# Design review: a nanobody against a DUF7683 domain protein

The target is a DUF7683 domain-containing protein from Gammaproteobacteria, and the sequence used may be a single domain of it.

Target sequence: MIFSVMGFHPGRDELVFEHGISLSVADLTPVMQWTNTNECIGVDFRLTAAQALEIERLASVVFPEGLDLYLTSSG

The site combines strands and loops, with a mix of hydrophobic, polar and charged side chains. The binder is a 117-residue nanobody (VHH) that initially has no reliably predicted position on the target.

Starting sequence: QLQLVESGGGLVQAGGSLRLSCTASGSVRTMGWFRQGPGKEREFVASINVFTGKIYYVDSVKGRFTISRDNAKNTLYLQMNSLKSEDTAVYYCAATPRNHGGNGLHWGKGTRVTVSS

A model of the two together, with the target as the first chain:
């Protein structure tokens, strides 16, 4: 399981940012408040500002400002 | 409201092939397939991210199933080859809407696949 953050300009359909993050399901579960494994596999999630900041802290990354951010997975 | 319509299920002999289709009524970010076998919990099968093109398969189907998407038709396919009896399940299309509002999967009603000996 590999996680990434995707970024879009608000109201636009073109992906302008993608960055892999070295976090596990266990690292992300408290941030995303997932209650079962089916919630995190094969799905993407719109990140709140608070969730994005916590992911930045945990993964030691900085996301571009002003984007709609989504957490996605692949494997 | 996003709607997902599956088709292509049926009865097939072990070793045979089927191709499932799922058409979405609106824009999506991720589309995928889940399945639920008799007496089992629903399990993930495969997904594709519409924007990155990245694909994920559960190990039990790698090398046998191929997920693909026709962007112009907003349609997801699952080509299932070398089918085994353990592949018998109701197959559900699932997707996350592209809109900036909600999280979570939207689900189709499912299409039944039966693999006989």
């Amino acid at each position: 399981m590999i996680f990434s953050v995707m970024g879009f300009h608000p109201g636009r359909d073109e992906l302008v940012f993608e960055h892999g993050i070295s976090l596990s399901v266990a690292d992300l579960t408290p941030v995303m408040q997932w209650t079962n494994t089916n919630e995190c596999i094969g799905v993407d999630f719109r990140l709140t500002a608070a969730q994005a900041l916590e992911i930045e802290r945990l993964a030691s990354v900085v996301f571009p400002e002003g984007l709609d951010l989504y957490l996605t997975s692949s494997g | 409201q996003l709607q997902l319509v599956e088709s292509g299920g049926g009865l097939v002999q072990a070793g045979g092939s089927l191709r499932l289709s799922c058409t979405a009524s609106g824009s999506v970010r991720t589309m995928g397939w889940f399945r639920q076998g008799p007496g089992k919990e629903r399990e993930f099968v495969a997904s594709i991210n519409v924007f990155t093109g990245k694909i994920y398969y559960v190990d039990s189907v790698k090398g046998r199933f191929t997920i693909s998407r026709d962007n112009a038709k907003n349609t997801l396919y699952l080509q299932m080859n070398s089918l085994k009896s353990e592949d018998t399940a109701v197959y559900y299309c699932a997707a996350t809407p592209r809109n900036h509002g909600g999280n979570g999967l939207h689900w189709g009603k499912g299409t039944r696949v039966t693999v006989s000996s």

The structures and the effect of each mutation are computed predictions, not measurements. Each candidate is made from and compared with the parent, meaning the best design so far. Residues are numbered sequentially along each chain, not by an antibody scheme.

## 1. Y56->W

The Y56->W candidate is built from the starting design and is predicted to bind neither more strongly nor more weakly. The mutation enlarges an aromatic side chain at the end of CDR2. Neither design is placed reliably enough to compare contacts, and the parent stays.

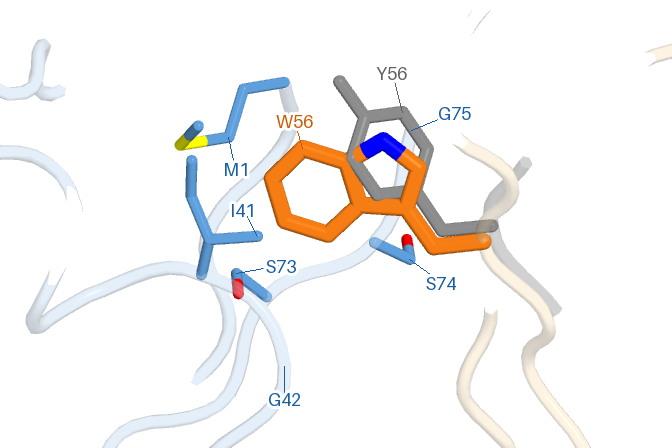
Y56->W, with the old side chain in gray, the new one in orange, and target M1, I41, G42 and S73 to G75 in blue. Here and below, any dashes link polar atoms that lie close in one sampled model; the text follows the consensus of the predictions, so the two can differ.

## 2. T30->N

In the T30->N candidate, predicted recognition of the target is about the same. One small polar side chain replaces another in CDR1, and the binding geometry remains uncertain. The mutation is not kept.

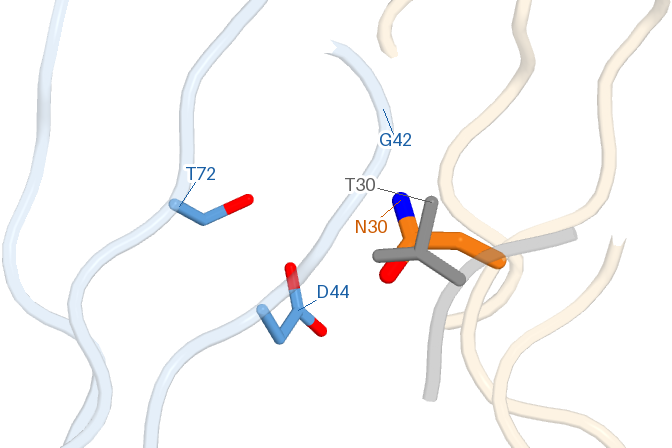
T30->N with target G42, D44 and T72.

## 3. K54->L

If we introduce K54->L, we see looser predicted binding. Leucine removes a positive charge from CDR2, which could matter against an acidic target, but there are no dependable contacts to explain the result. K54 stays.

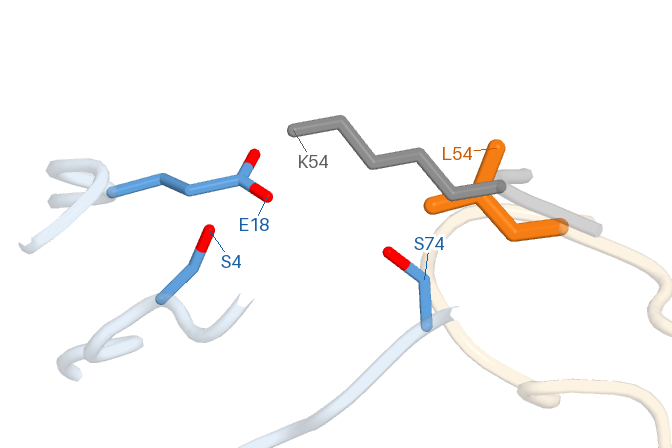
K54->L with target S4, E18 and S74.

## 4. N99->Y

N99->Y improves predicted affinity for the target, and the binder now takes a well-defined position. The new CDR3 tyrosine rests against target G11 and D13, hydrogen bonding to D13 and to the backbone of G11. A broad ring with a polar tip plausibly fits this loop better than the short asparagine. This candidate becomes the parent.

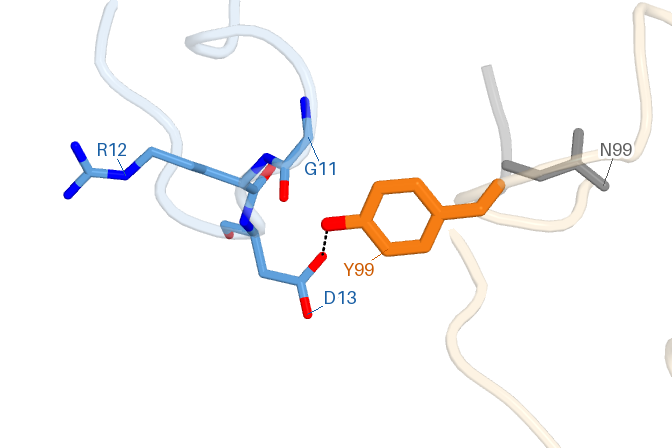
N99->Y with target G11, R12 and D13.

## 5. F51->M

With F51->M, the design is expected to be a far poorer binder than the parent. In CDR2, F51 lies against target F8, D13 and L15, whereas with methionine the binder has no clear placement. Both residues are hydrophobic, so the patch seems to need the flat, rigid shape of a ring. The parent is retained.

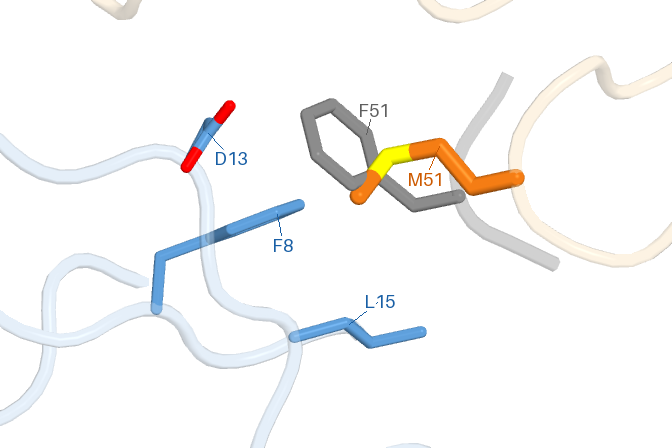
F51->M with target F8, D13 and L15.

## 6. R29->W

The binder is modified through R29->W, and its predicted affinity falls sharply. R29, in CDR1, forms a salt bridge with target D44 and also contacts target M6 and Y70. Tryptophan offers bulk but no charge to pair with the acid, which may be why the modelled complex becomes uncertain. R29 stays.

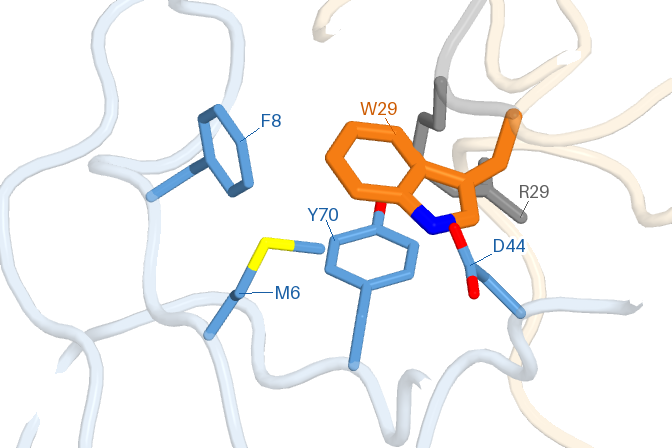
R29->W with target M6, F8, D44 and Y70.

## 7. N103->G

Built from the same parent, the N103->G candidate is predicted to be much the weaker binder. N103, in CDR3, sits against target F45 and R46 and hydrogen bonds to the R46 backbone. With glycine, no reliable arrangement emerges. Losing the amide side chain and making the loop more flexible could both contribute. N103 is kept.

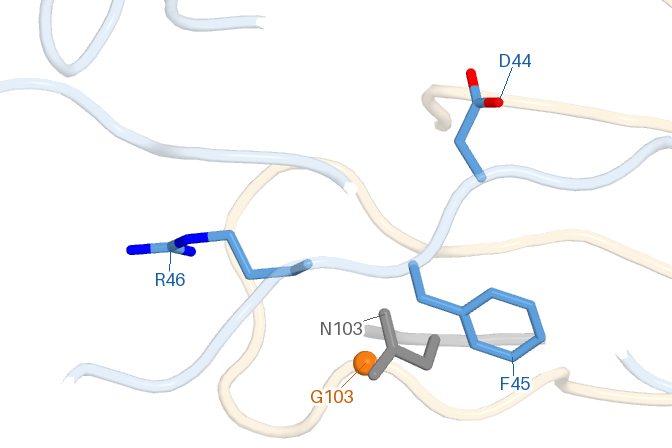
N103->G with target D44, F45 and R46.

## 8. Y56->W

With Y56->W, now on the parent carrying Y99, predicted recognition of the target is better. Y56 contacts target M1, S74 and G75. The larger indole keeps these and reaches target I41 and S73, probably burying more surface. Nearby, binder K54 gains a hydrogen bond to target S4 and loses contact with target S74.

The same mutation makes no clear difference in candidate 1, suggesting that the larger ring helps only once the binder has a settled position. This candidate becomes the parent.

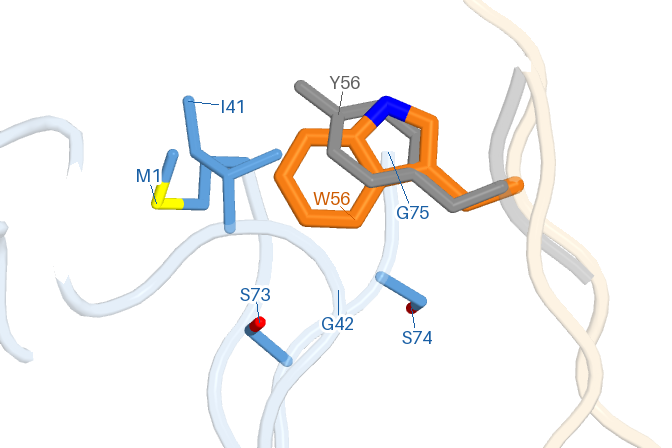
Y56->W with target M1, I41, G42 and S73 to G75.

## 9. T96->I

Introducing T96->I gives much looser predicted binding. T96, early in CDR3, touches target D44 and hydrogen bonds to it, while the isoleucine candidate cannot be placed with confidence. Both side chains are beta-branched, so the lost hydroxyl is a likely cause, though added bulk may also count. T96 stays.

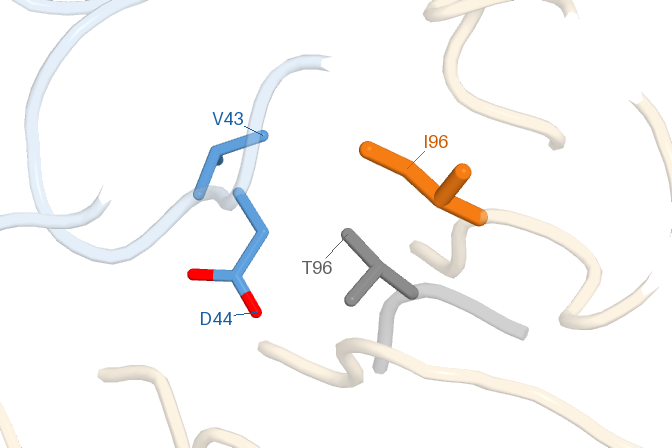
T96->I with target V43 and D44.

## 10. W56->N

W56->N greatly weakens predicted affinity. The tryptophan spans target M1, I41 and S73 to G75, and without it the complex is poorly defined. Asparagine is presumably too small and polar to cover this surface, consistent with tryptophan's advantage over tyrosine in candidate 8. W56 is retained.

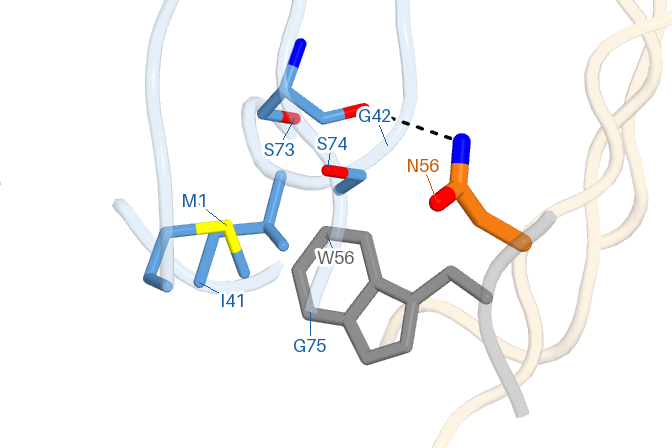
W56->N with target M1, I41, G42 and S73 to G75.

## 11. T30->I and F51->Y

With T30->I and F51->Y together, the design is expected to be a far better binder than the parent. In CDR1, position 30 trades a hydrogen bond to target D44 for packing against target V43 and D44. In CDR2, Y51 keeps the ring contacts with target F8, D13 and L15 and adds a hydrogen bond to D13.

Elsewhere, binder T52 gains contact with target M6 as binder R29 loses it. The hydrogen bonds from binder K54 to target S4 and from binder Y99 to target D13 disappear. Better hydrophobic contact at position 30 and the hydroxyl at 51 are both plausible benefits, but neither mutation is tested alone. Both carry forward in the new parent.

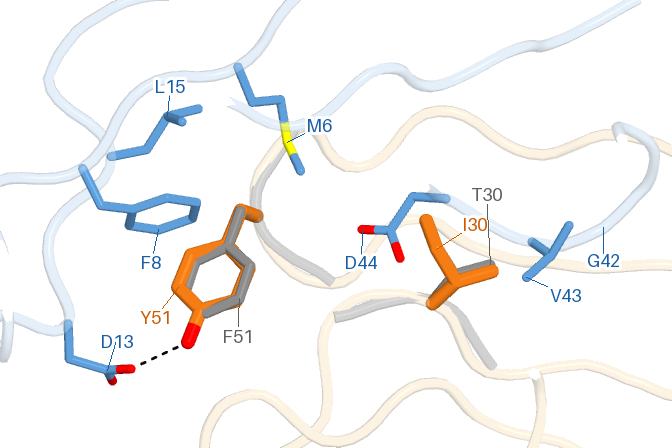
T30->I and F51->Y with target M6, F8, D13, L15 and G42 to D44.

## 12. T96->I and G104->Y

The binder is modified through T96->I and G104->Y, both in CDR3, and its predicted affinity falls steeply. I96 still touches target V43 but loses threonine's contact and hydrogen bond with target D44. Where G104 only grazes target V43, Y104 lies against target G42 and V43 and hydrogen bonds to the G42 backbone.

Binder R29 regains target M6, binder W56 reaches target G42, and binder I55 forms a backbone-to-backbone hydrogen bond with target G75. However, binder Y51 stops packing against target D13, and binder N103 loses target F45 and its bond to the target R46 backbone. The new contacts apparently do not make up for those lost, though this candidate alone cannot apportion the blame. Neither mutation is kept.

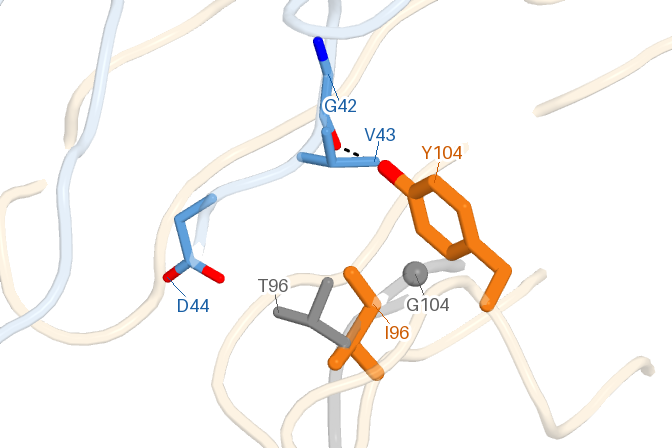
T96->I and G104->Y with target G42, V43 and D44.

## 13. G104->Y

The candidate with G104->Y alone is predicted to bind far more weakly than the parent. Glycine makes only glancing contact with target V43, yet replacing it leaves the binder's placement uncertain. The loop may need glycine's small size or backbone freedom, perhaps to position the binder's neighboring N103. G104 stays.

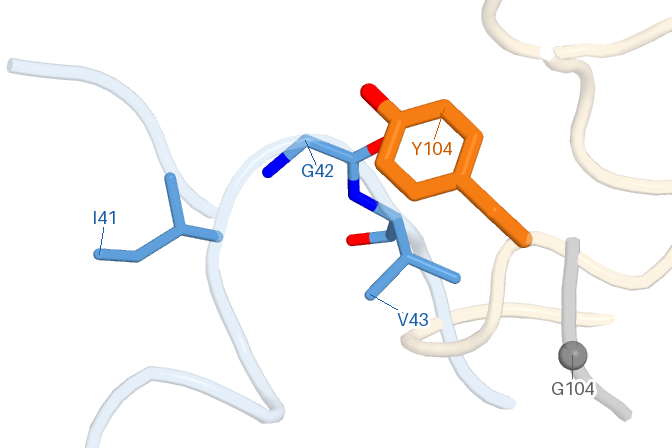
G104->Y, laid onto the parent's pose, with target I41, G42 and V43.

## 14. Y51->T

In the Y51->T candidate, predicted recognition is far poorer. Y51 covers target F8, D13 and L15 and hydrogen bonds to D13, whereas threonine yields no dependable complex. A hydroxyl on a short side chain appears insufficient, which, together with the methionine result, points to a need for the aromatic ring. Y51 is retained.

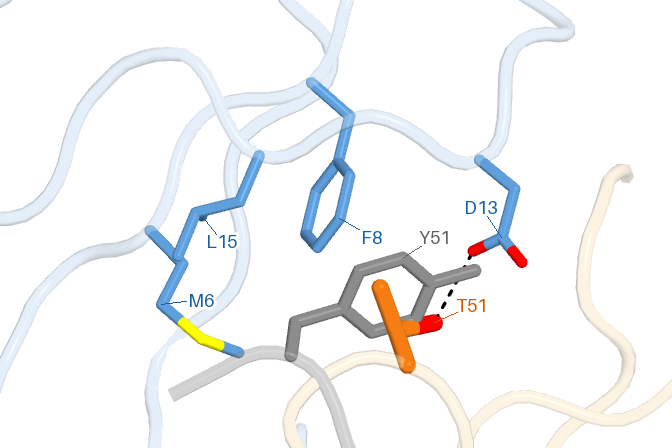
Y51->T with target M6, F8, D13 and L15.

## 15. T96->I

If we introduce T96->I alone into the current parent, we see much looser predicted binding. Isoleucine keeps the contact with target V43 but no longer touches or hydrogen bonds to target D44. Binder T52 loses target M6, and binder N103 loses its bond to the target R46 backbone, while binder N49 gains a hydrogen bond to target T72.

The mutation is thus costly in two different parents, supporting the inference that the threonine's bond to target D44 matters. T96 stays.

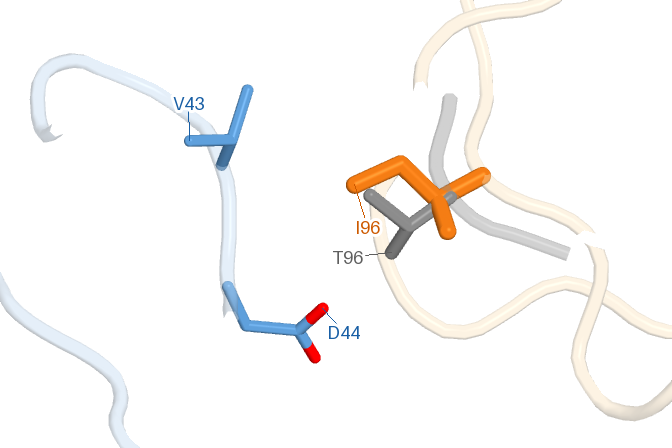
T96->I with target V43 and D44.

## 16. V28->T

V28->T leaves predicted affinity about as it is. Neither residue at this CDR1 position makes a consistent contact with the target, which probably explains why a polar side chain of similar shape is tolerated. The parent is unchanged.

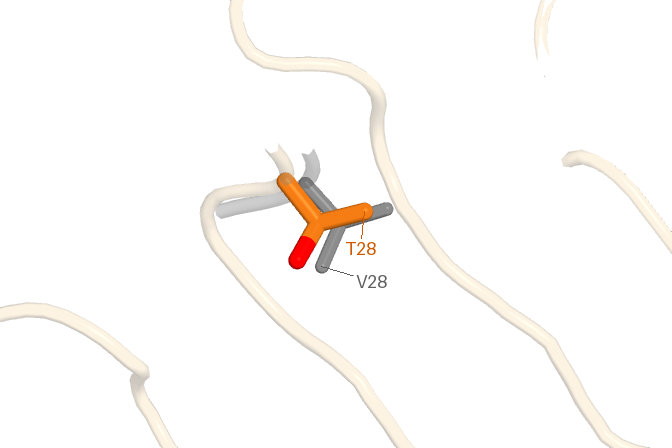
V28->T, with no target residue close enough to be drawn.

## 17. P97->G and G104->Y

With P97->G and G104->Y, the design is expected to be a far poorer binder than the parent. P97 has no lasting target contact and G104 only brushes target V43, yet the candidate loses its defined placement, possibly through a change in CDR3 shape. Because G104->Y is already very damaging alone, the effect of P97->G is unknown. Neither is kept.

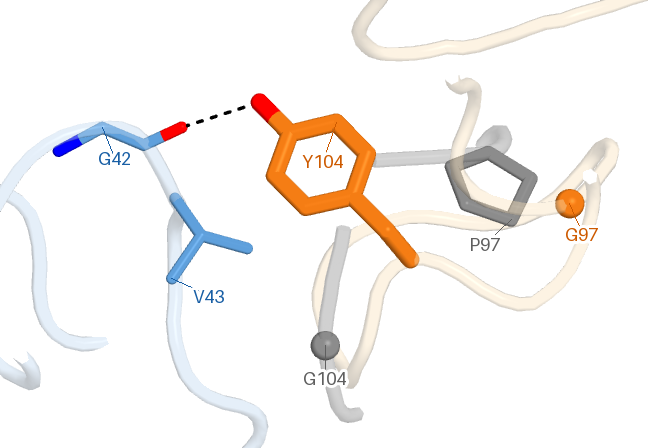
P97->G and G104->Y with target G42 and V43.

## The resulting design

The best design is candidate 11, which carries T30->I, F51->Y, Y56->W and N99->Y. It is predicted to bind far better than the starting design, and its interface is modelled with confidence.

Final sequence: QLQLVESGGGLVQAGGSLRLSCTASGSVRIMGWFRQGPGKEREFVASINVYTGKIWYVDSVKGRFTISRDNAKNTLYLQMNSLKSEDTAVYYCAATPRYHGGNGLHWGKGTRVTVSS

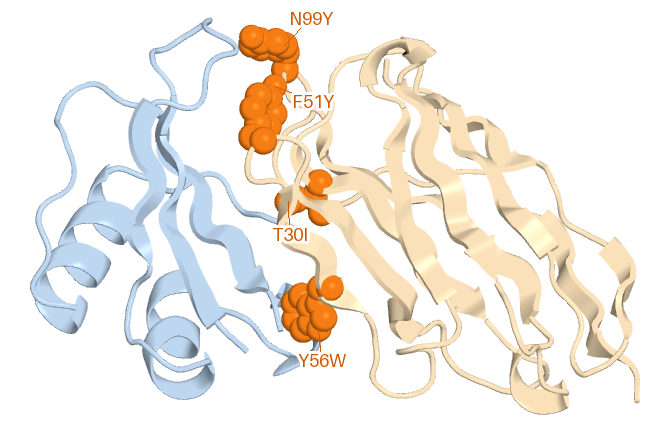
The whole final complex, with the target in pale blue, the binder in pale orange, and the side chains that differ from the start as orange spheres.

## What this target wants from a binder

The predictions favor aromatic side chains at binder positions 51, 56 and 99. Position 51 needs a ring against target F8 and L15, and tyrosine there also bonds to target D13. Tryptophan is the best of the residues tried at 56, where it covers target M1, I41 and S73 to G75. Tyrosine at 99 lies against target G11.

Around target D44, they favor polar partners: a positive charge from binder R29 and a hydroxyl from binder T96. The amide of binder N103 serves the nearby backbone of target R46. Binder I30 adds nonpolar contact with target V43, though its benefit cannot be separated from that of Y51.

Other modelled contacts are less well tested. Binder K54 forms a salt bridge with target E18 in the final design, but its only replacement, an unfavorable leucine, is made in the starting design. Binder R98 pairs with target D13 and hydrogen bonds to target Y70 and the R12 backbone, binder F44 contacts target I41 and G42, and binder L105 contacts target V43. None of these three is mutated, nor is binder T52, which touches target M6 and E18.

The predictions argue against removing the rings at binder positions 51 and 56, replacing R29 or T96 with hydrophobic residues, or trimming N103 to glycine. They also favor leaving glycine at 104, since every candidate with tyrosine there is predicted to bind far more weakly, even when the ring makes new contacts.